The binder in this exercise covers a stretch along two long helices of an archaeal prefoldin subunit beta, where greasy and aromatic side chains lie among glutamines and glutamates. Every verdict on binding here, like every structure, comes from prediction rather than measurement.

The target's sequence is: MDLNLTPYLQEKLKQAQTIQQQLESVISQRYQFDLKVKEISKTLEELGKLEEGSGVFKSVGSILIPVKDVNLLKKELEEEKETLEVRIRTLEKQQKMLEDKYKEIQEEFSKAYGKGQSG

The starting binder, a nanobody, is: QVQLVESGGGLVQAGGSLRLSCAASGSILSFSNVGWYRQAPGKQRELVAAIAWYGKTYYADSVKGRFTLSRDNAKNTVYLQMNSLKPEDTAVYYCNVRLSGSYWGQGTQVTVSS

The two are predicted to dock like this:
Amino acid sequence: MDLNLTPYLQEKLKQAQTIQQQLESVISQRYQFDLKVKEISKTLEELGKLEEGSGVFKSVGSILIPVKDVNLLKKELEEEKETLEVRIRTLEKQQKMLEDKYKEIQEEFSKAYGKGQSG
Amino acid sequence: QVQLVESGGGLVQAGGSLRLSCAASGSILSFSNVGWYRQAPGKQRELVAAIAWYGKTYYADSVKGRFTLSRDNAKNTVYLQMNSLKPEDTAVYYCNVRLSGSYWGQGTQVTVSS
């Protein structure tokens, strides 16, 4: 875009670029955790449908290992899901804070750049 | 992972209009420089229109006055309104989004017949 900027505008651009990188990271992490939560939720749903005595196996690398205690597995999955949900809420707060800061920088840059340019 | 979906291309007679859309996952478009590029057969890809992260727009001389770029942050979508289309506007149009990296859509064909 335009590369001839005052020192003030150069600093604002640098701040915006840093926040853009941080937002990309936070959005990517949220997406990955959301996928894991959805997978765990589906697994818990299917486990809740099983008849007593049904075989349950978990994948370890390229092999399947029987699960001896399905109730323990359910508890562990519920705990993992809760942990991930807490992390997602933290990332949501971080994303909102970054978005608000970015909007402030956008407005500051636009005002200063618009005053210095016709166009 | 950033995913871009262009739409709105097609066949149109000279003098007609089309509106291209570029939609992205998440709120990415409100934080980025967004550009529309086009590539005609046998030619290099060229920048047609862009909107900077701070709101300023740019248009290639060949499309000034005929094309209008707008951004809808609520829908996370950027539009390219193309009016008074000419056969020379025939090309594949690509959306480009620049965040910390550069991301491209698959392109949408615009064909303008005489």

Residues are numbered sequentially along each chain, with no antibody numbering scheme. At the start, the binder's CDR1 loop sets F31 against target L23, E99 and Y102. In CDR2, W53 lies among target L13, A16, Y102, I105, Q106 and F109, with Y54 beside it. CDR3 meets target Q20, Q21 and E24. Each mutant carries one swap in the binder and is compared with the parent, the best design up to that point.

Is the A50->P mutant, altered in CDR2, predicted to be a stronger binder?

Result: No, weaker, and the parent stays. A50 has no steady contact with the target, yet with proline the binder cannot be placed reliably. Proline restricts the backbone and lacks an amide hydrogen, so it may disturb the strand leading to W53 and Y54.

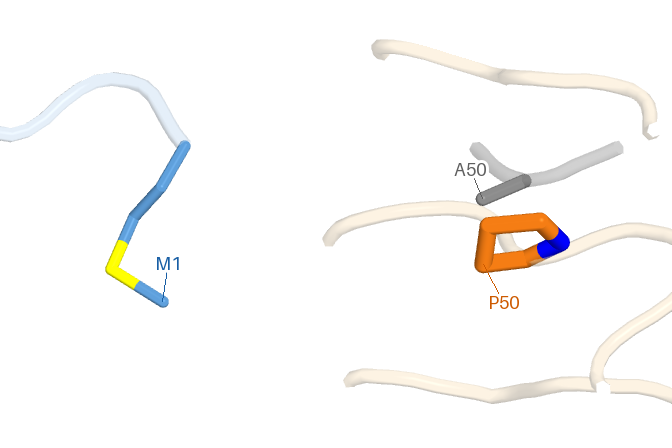
A50->P near target M1, with the old side chain in gray, the new one in orange and target residues in blue. Dashes in these pictures mark polar contacts in a single prediction; the text follows the consensus of the predictions, so the two can differ.

Would N33->W, in CDR1, be expected to help or hurt the interaction?

Result: Hurt, so the swap is dropped. N33 makes no lasting contact, and the tryptophan mutant has no trustworthy docked position. No lost contact explains this, though the large ring may crowd the neighbouring loops.

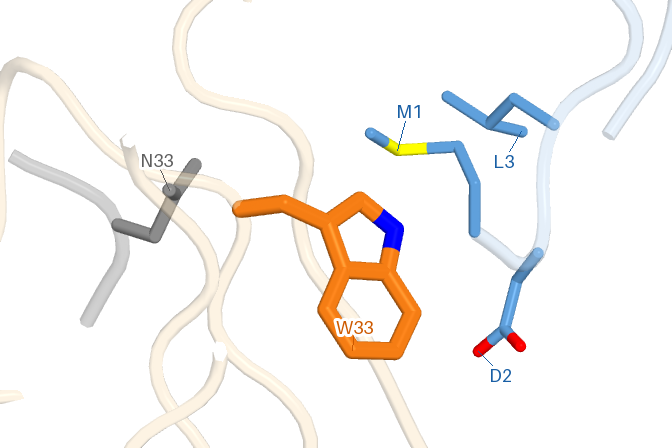
N33->W with target M1, D2 and L3.

If S27->T were adopted in CDR1, would it be worth keeping?

Result: Yes, predicted binding improves, and this mutant becomes the parent. S27 only grazes target E99, whereas T27 rests against target E24 and hydrogen-bonds to it. Threonine keeps the hydroxyl and adds a methyl, which may help seat it there. The whole binder also shifts: its I28 gains contact with target I27 and E99, and its F31 with Q106. In exchange, F31 loses its backbone hydrogen bond to target Q20, and binder L99 leaves E24.

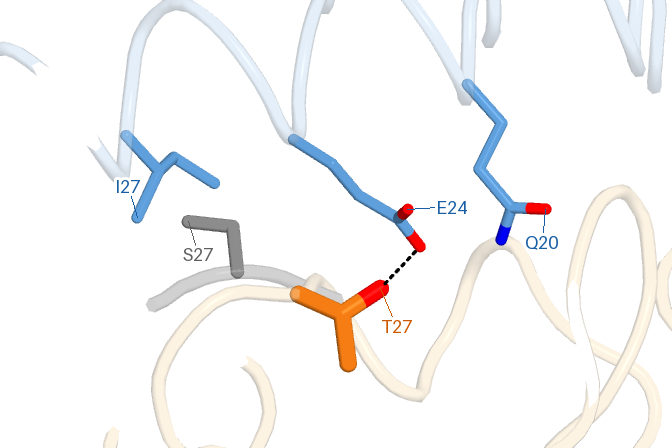
S27->T with target Q20, E24 and I27, the old binder overlaid on the new pose.

Good or bad for predicted binding: G101->R, in CDR3?

Result: Neither, and the parent is unchanged. G101 has no steady contact, and arginine merely brushes target E24. A positive charge beside a glutamate looks attractive, but no salt bridge appears.

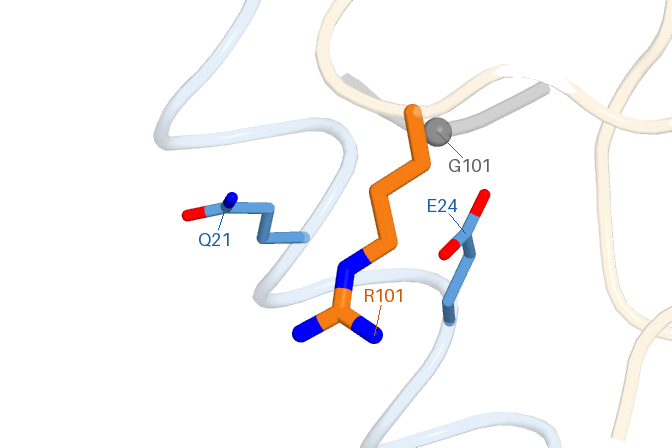
G101->R with target Q21 and E24.

How would Y54->V, in CDR2, change the binder's modelled engagement with the target?

Result: It weakens engagement greatly, so tyrosine stays. Y54 lies against target F109 and Y113, and with valine the binder finds no convincing placement. Valine is hydrophobic too, but probably too short to span those aromatic rings.

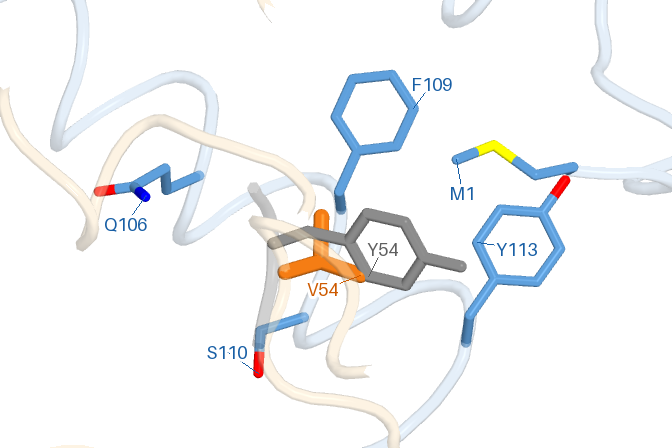
Y54->V with target Q106, F109, S110 and Y113.

Is the F31->R mutant, altered in CDR1, expected to bind more strongly?

Result: No, far more weakly, and it is discarded. F31 nestles among target L23, E99, Y102, K103 and Q106, its backbone hydrogen-bonded to Y102. With arginine, no dependable complex emerges. Although E99 offers an opposite charge, the site seems to favor a nonpolar occupant, and K103 may repel the newcomer.

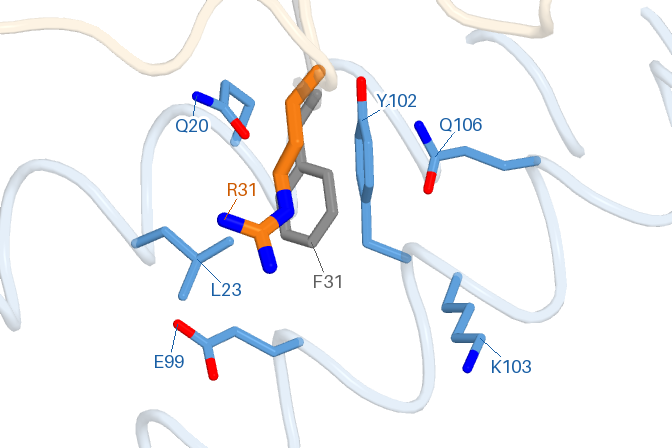
F31->R with target L23, E99, Y102, K103 and Q106.

Would G55->S, in CDR2, help or hurt the predicted interaction?

Result: Hurt, and badly, so glycine stays. G55 has no steady contact of its own, yet serine leaves the binder's position uncertain. Glycine can adopt backbone angles that other residues resist, and the turn carrying W53 and Y54 may depend on that.

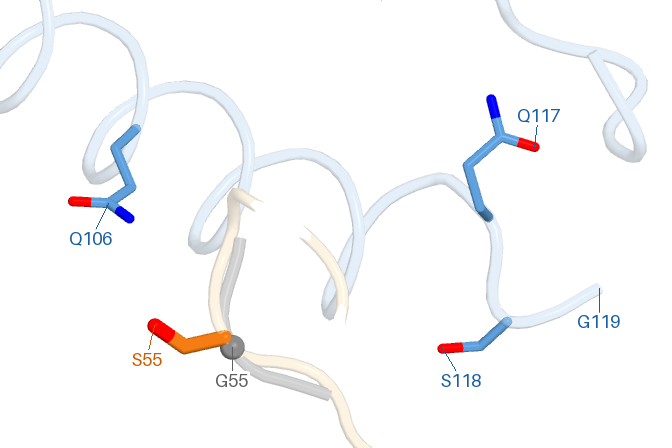
G55->S with target Q106, Q117, S118 and G119.

If Y58->N were made in CDR2, would it be worth carrying forward?

Result: Yes, binding is predicted to improve, and the parent now carries S27->T/Y58->N. A large aromatic gives way to a small amide, but neither holds a steady contact with the target. The contacts do not explain the gain.

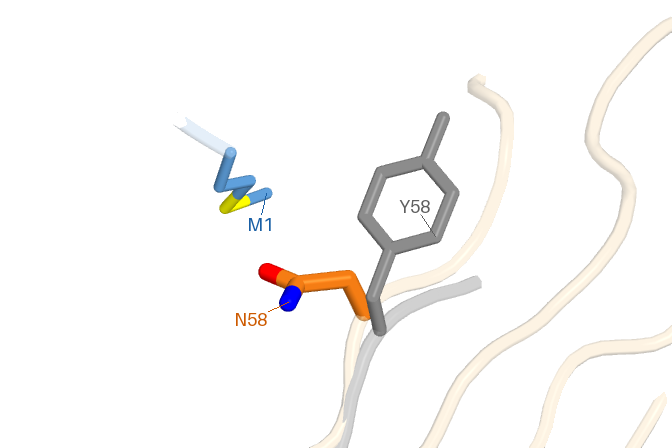
Y58->N near target M1.

Is T57->I, in CDR2, good or bad for computed binding?

Result: Neither good nor bad, and threonine is retained. Both residues branch at the beta carbon, and neither engages the target, so the extra hydrophobic surface apparently has nothing to act on.

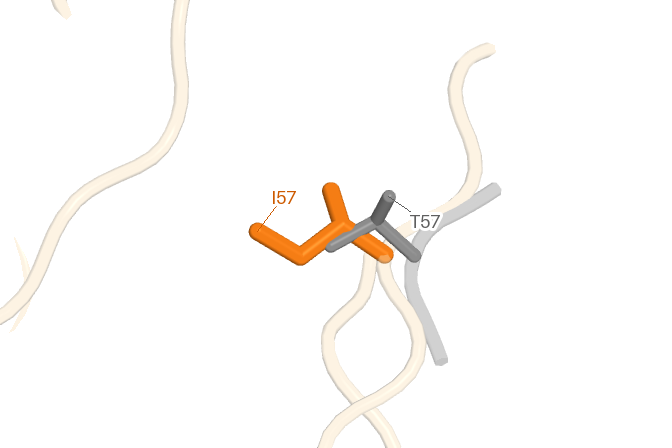
T57->I, with no target residue close enough to be drawn.

What would T27->A, in CDR1, do to the binder's predicted engagement?

Result: It weakens engagement sharply, and T27 stays. In this parent, T27 hydrogen-bonds to target Q20 and E24 and leans on E24. The alanine mutant cannot be docked with confidence. Since the earlier serine also falls short of threonine, the hydroxyl and the methyl branch may both matter in this pose.

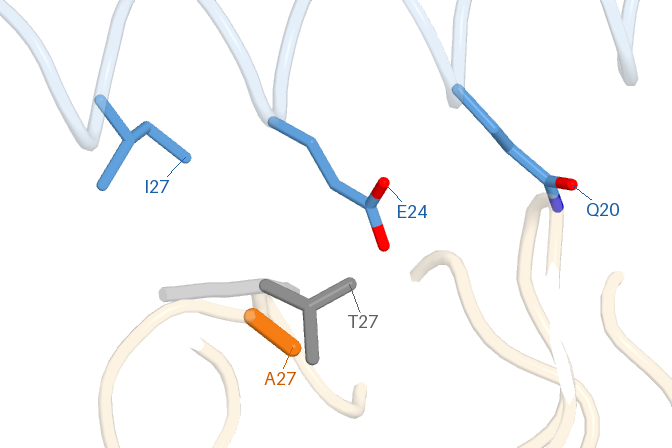
T27->A with target Q20, E24 and I27.

Is the Y54->R mutant, altered in CDR2, a stronger binder in the prediction?

Result: No, a much weaker one, and it is set aside. Y54's contact with target F109 and Y113 gives way to an unreliable placement. Arginine has the reach that valine lacks, but it is flexible and charged. Together the two mutants suggest that this patch prefers a broad aromatic ring.

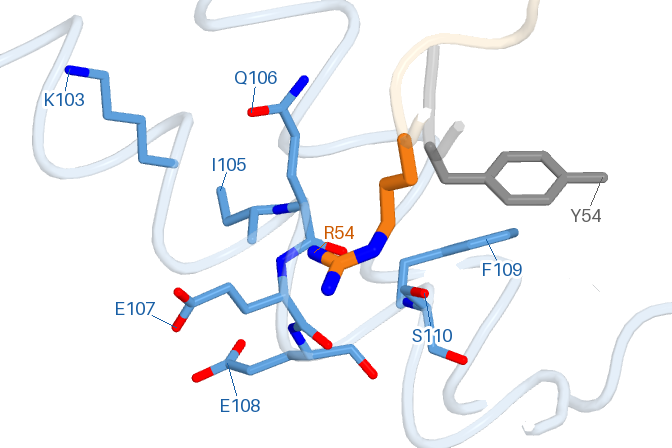
Y54->R with target I105, Q106, F109 and S110, the mutant overlaid on the earlier design's pose.

Would F31->L, in CDR1, be predicted to help or hurt?

Result: Help, and the parent becomes S27->T/F31->L/Y58->N. L31 keeps contact with target E99 and Y102, including the backbone hydrogen bond to Y102, but gives up phenylalanine's reach to L23, K103 and Q106. The binder shifts, so that its L99 meets target L23 and E24 and its S100 backbone hydrogen-bonds to E24. Meanwhile binder V2 leaves E24, and T27 loses its hydrogen bonds to Q20 and E24. A smaller residue that is still nonpolar seems to let CDR3 settle closer to the target.

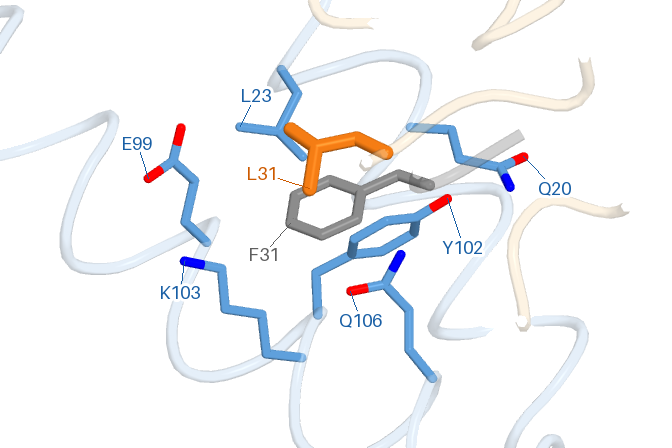
F31->L with target L23, E99, Y102, K103 and Q106.

If S100->A were adopted in CDR3, would it be worth keeping?

Result: Not especially; predicted binding barely changes, and serine stays. Alanine loses the side-chain hydrogen bond to target E24 but preserves the backbone one, and it still touches Q21 and E24. The hydroxyl appears dispensable.

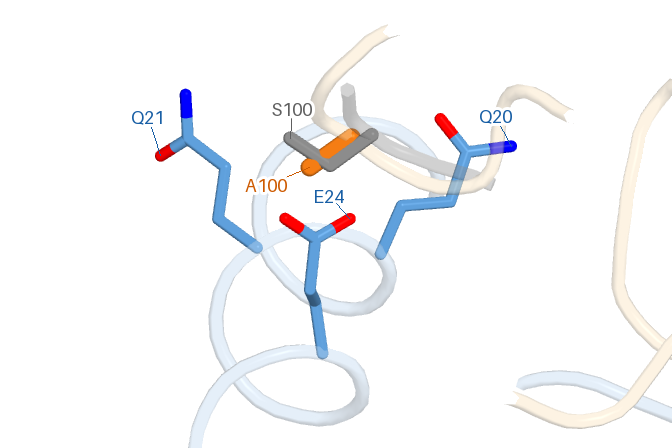
S100->A with target Q20, Q21 and E24.

Good or bad for modelled binding: L31->T, in CDR1?

Result: Very bad, so leucine stays. T31 keeps its hold on target Y102 and adds a backbone hydrogen bond to Q20, but loses E99. Binder W53 gains target L13, while binder L99 leaves L23, and S100 loses its close fit and backbone bond to E24. Threonine is probably too short and polar for a site that favors leucine and accepts phenylalanine.

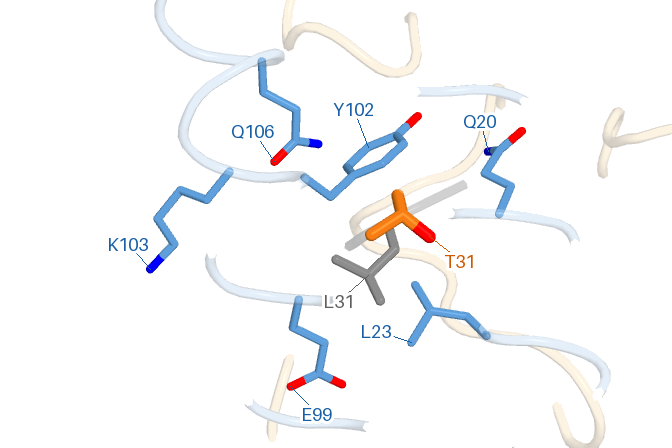
L31->T with target Q20, L23, E99 and Y102.

How would G101->R change predicted engagement in the present parent?

Result: It leaves engagement about the same and is not adopted. The G101 backbone now hydrogen-bonds to target E24. Arginine keeps that bond and lays its side chain against E24, but the added contact brings no evident benefit.

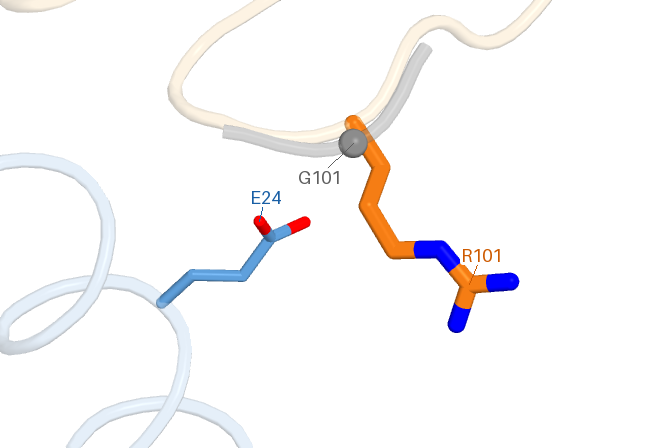
G101->R with target E24.

Is the G101->L mutant predicted to be a stronger binder?

Result: No, it binds about as well, and glycine remains. Leucine likewise keeps the backbone bond and rests on target E24, while binder L99 loses touch with E24 and S100 loses its side-chain bond to it. With glycine, arginine and leucine faring alike, this position seems to contribute mainly through its backbone.

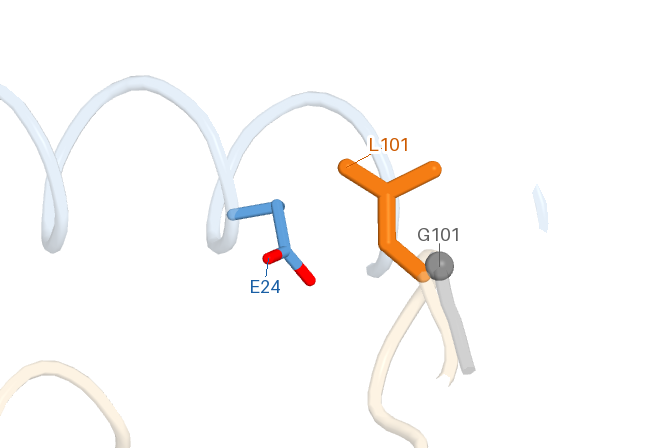
G101->L with target E24.

Would G55->S be expected to help or hurt the present parent?

Result: Hurt, again severely, and it is dropped. Neither residue contacts the target steadily, but the interface changes elsewhere. Binder I28 gains target E99 and W53 gains L13, while binder L31 loses E99 and binder L99 loses L23 and E24. This fits the idea that the shape of the CDR2 turn affects how the whole binder sits.

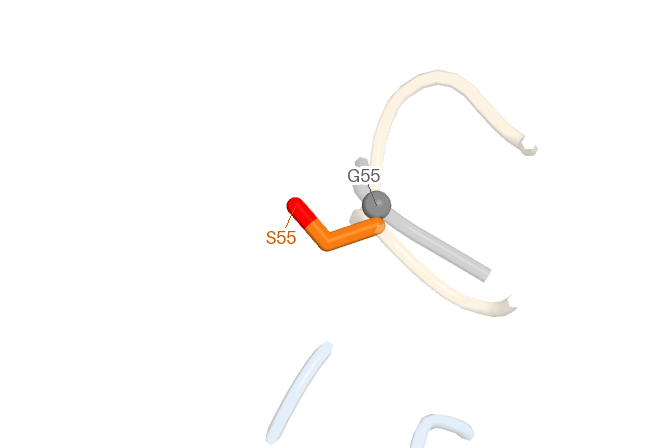
G55->S, with no target residue near enough to be shown.

If I28->F were adopted in CDR1, would it be worth keeping?

Result: No, predicted binding declines steeply, and isoleucine stays. Binder I28 sits against target I27, one aliphatic side chain on another, and with phenylalanine no credible complex forms. The rigid ring is plausibly too bulky for that spot.

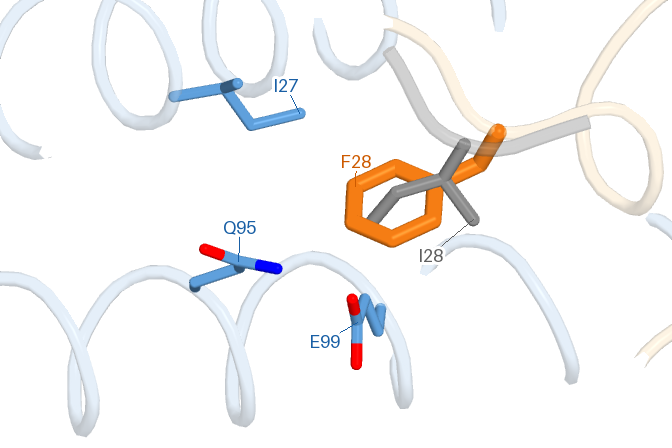
I28->F with target I27, Q95 and E99.

The best design overall is S27->T/F31->L/Y58->N. It is predicted to bind far better than the starting nanobody, although confidence in its modelled interface is only moderate.

Its sequence is: QVQLVESGGGLVQAGGSLRLSCAASGTILSLSNVGWYRQAPGKQRELVAAIAWYGKTNYADSVKGRFTLSRDNAKNTVYLQMNSLKPEDTAVYYCNVRLSGSYWGQGTQVTVSS

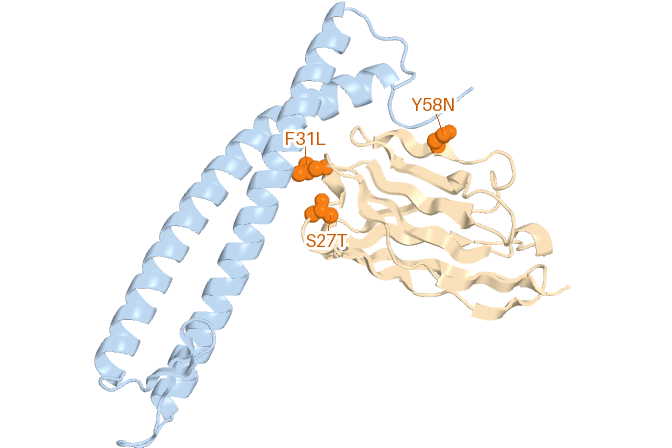
The whole final complex, with the target in pale blue, the binder in pale orange and the side chains that differ from the start as orange spheres.

On this target, the predictions favor nonpolar side chains of the right size, flanked by hydrogen bonds. In CDR1, that means leucine at binder position 31 against target E99 and Y102, and isoleucine at 28 against target I27. In CDR2, it means tyrosine at 54 against target L3, F109 and Y113, followed by glycine at 55. Binder W53, never swapped, covers target A16, Y102, I105, Q106 and F109, and its backbone and that of S30 hydrogen-bond to Q106.

In CDR3, binder L99 lies on target Q20, L23 and E24, while S100, G101 and Y103 hydrogen-bond to E24. The side chains at 100 and 101 appear to matter little. Threonine at 27 and asparagine at 58 are favored when introduced, although neither holds a steady contact in the final model.

The predictions argue against arginine or threonine at binder position 31, valine or arginine at 54, serine at 55, phenylalanine at 28 and alanine at 27. They also disfavor proline at 50 and tryptophan at 33, so even positions that make no steady contact with the target need care.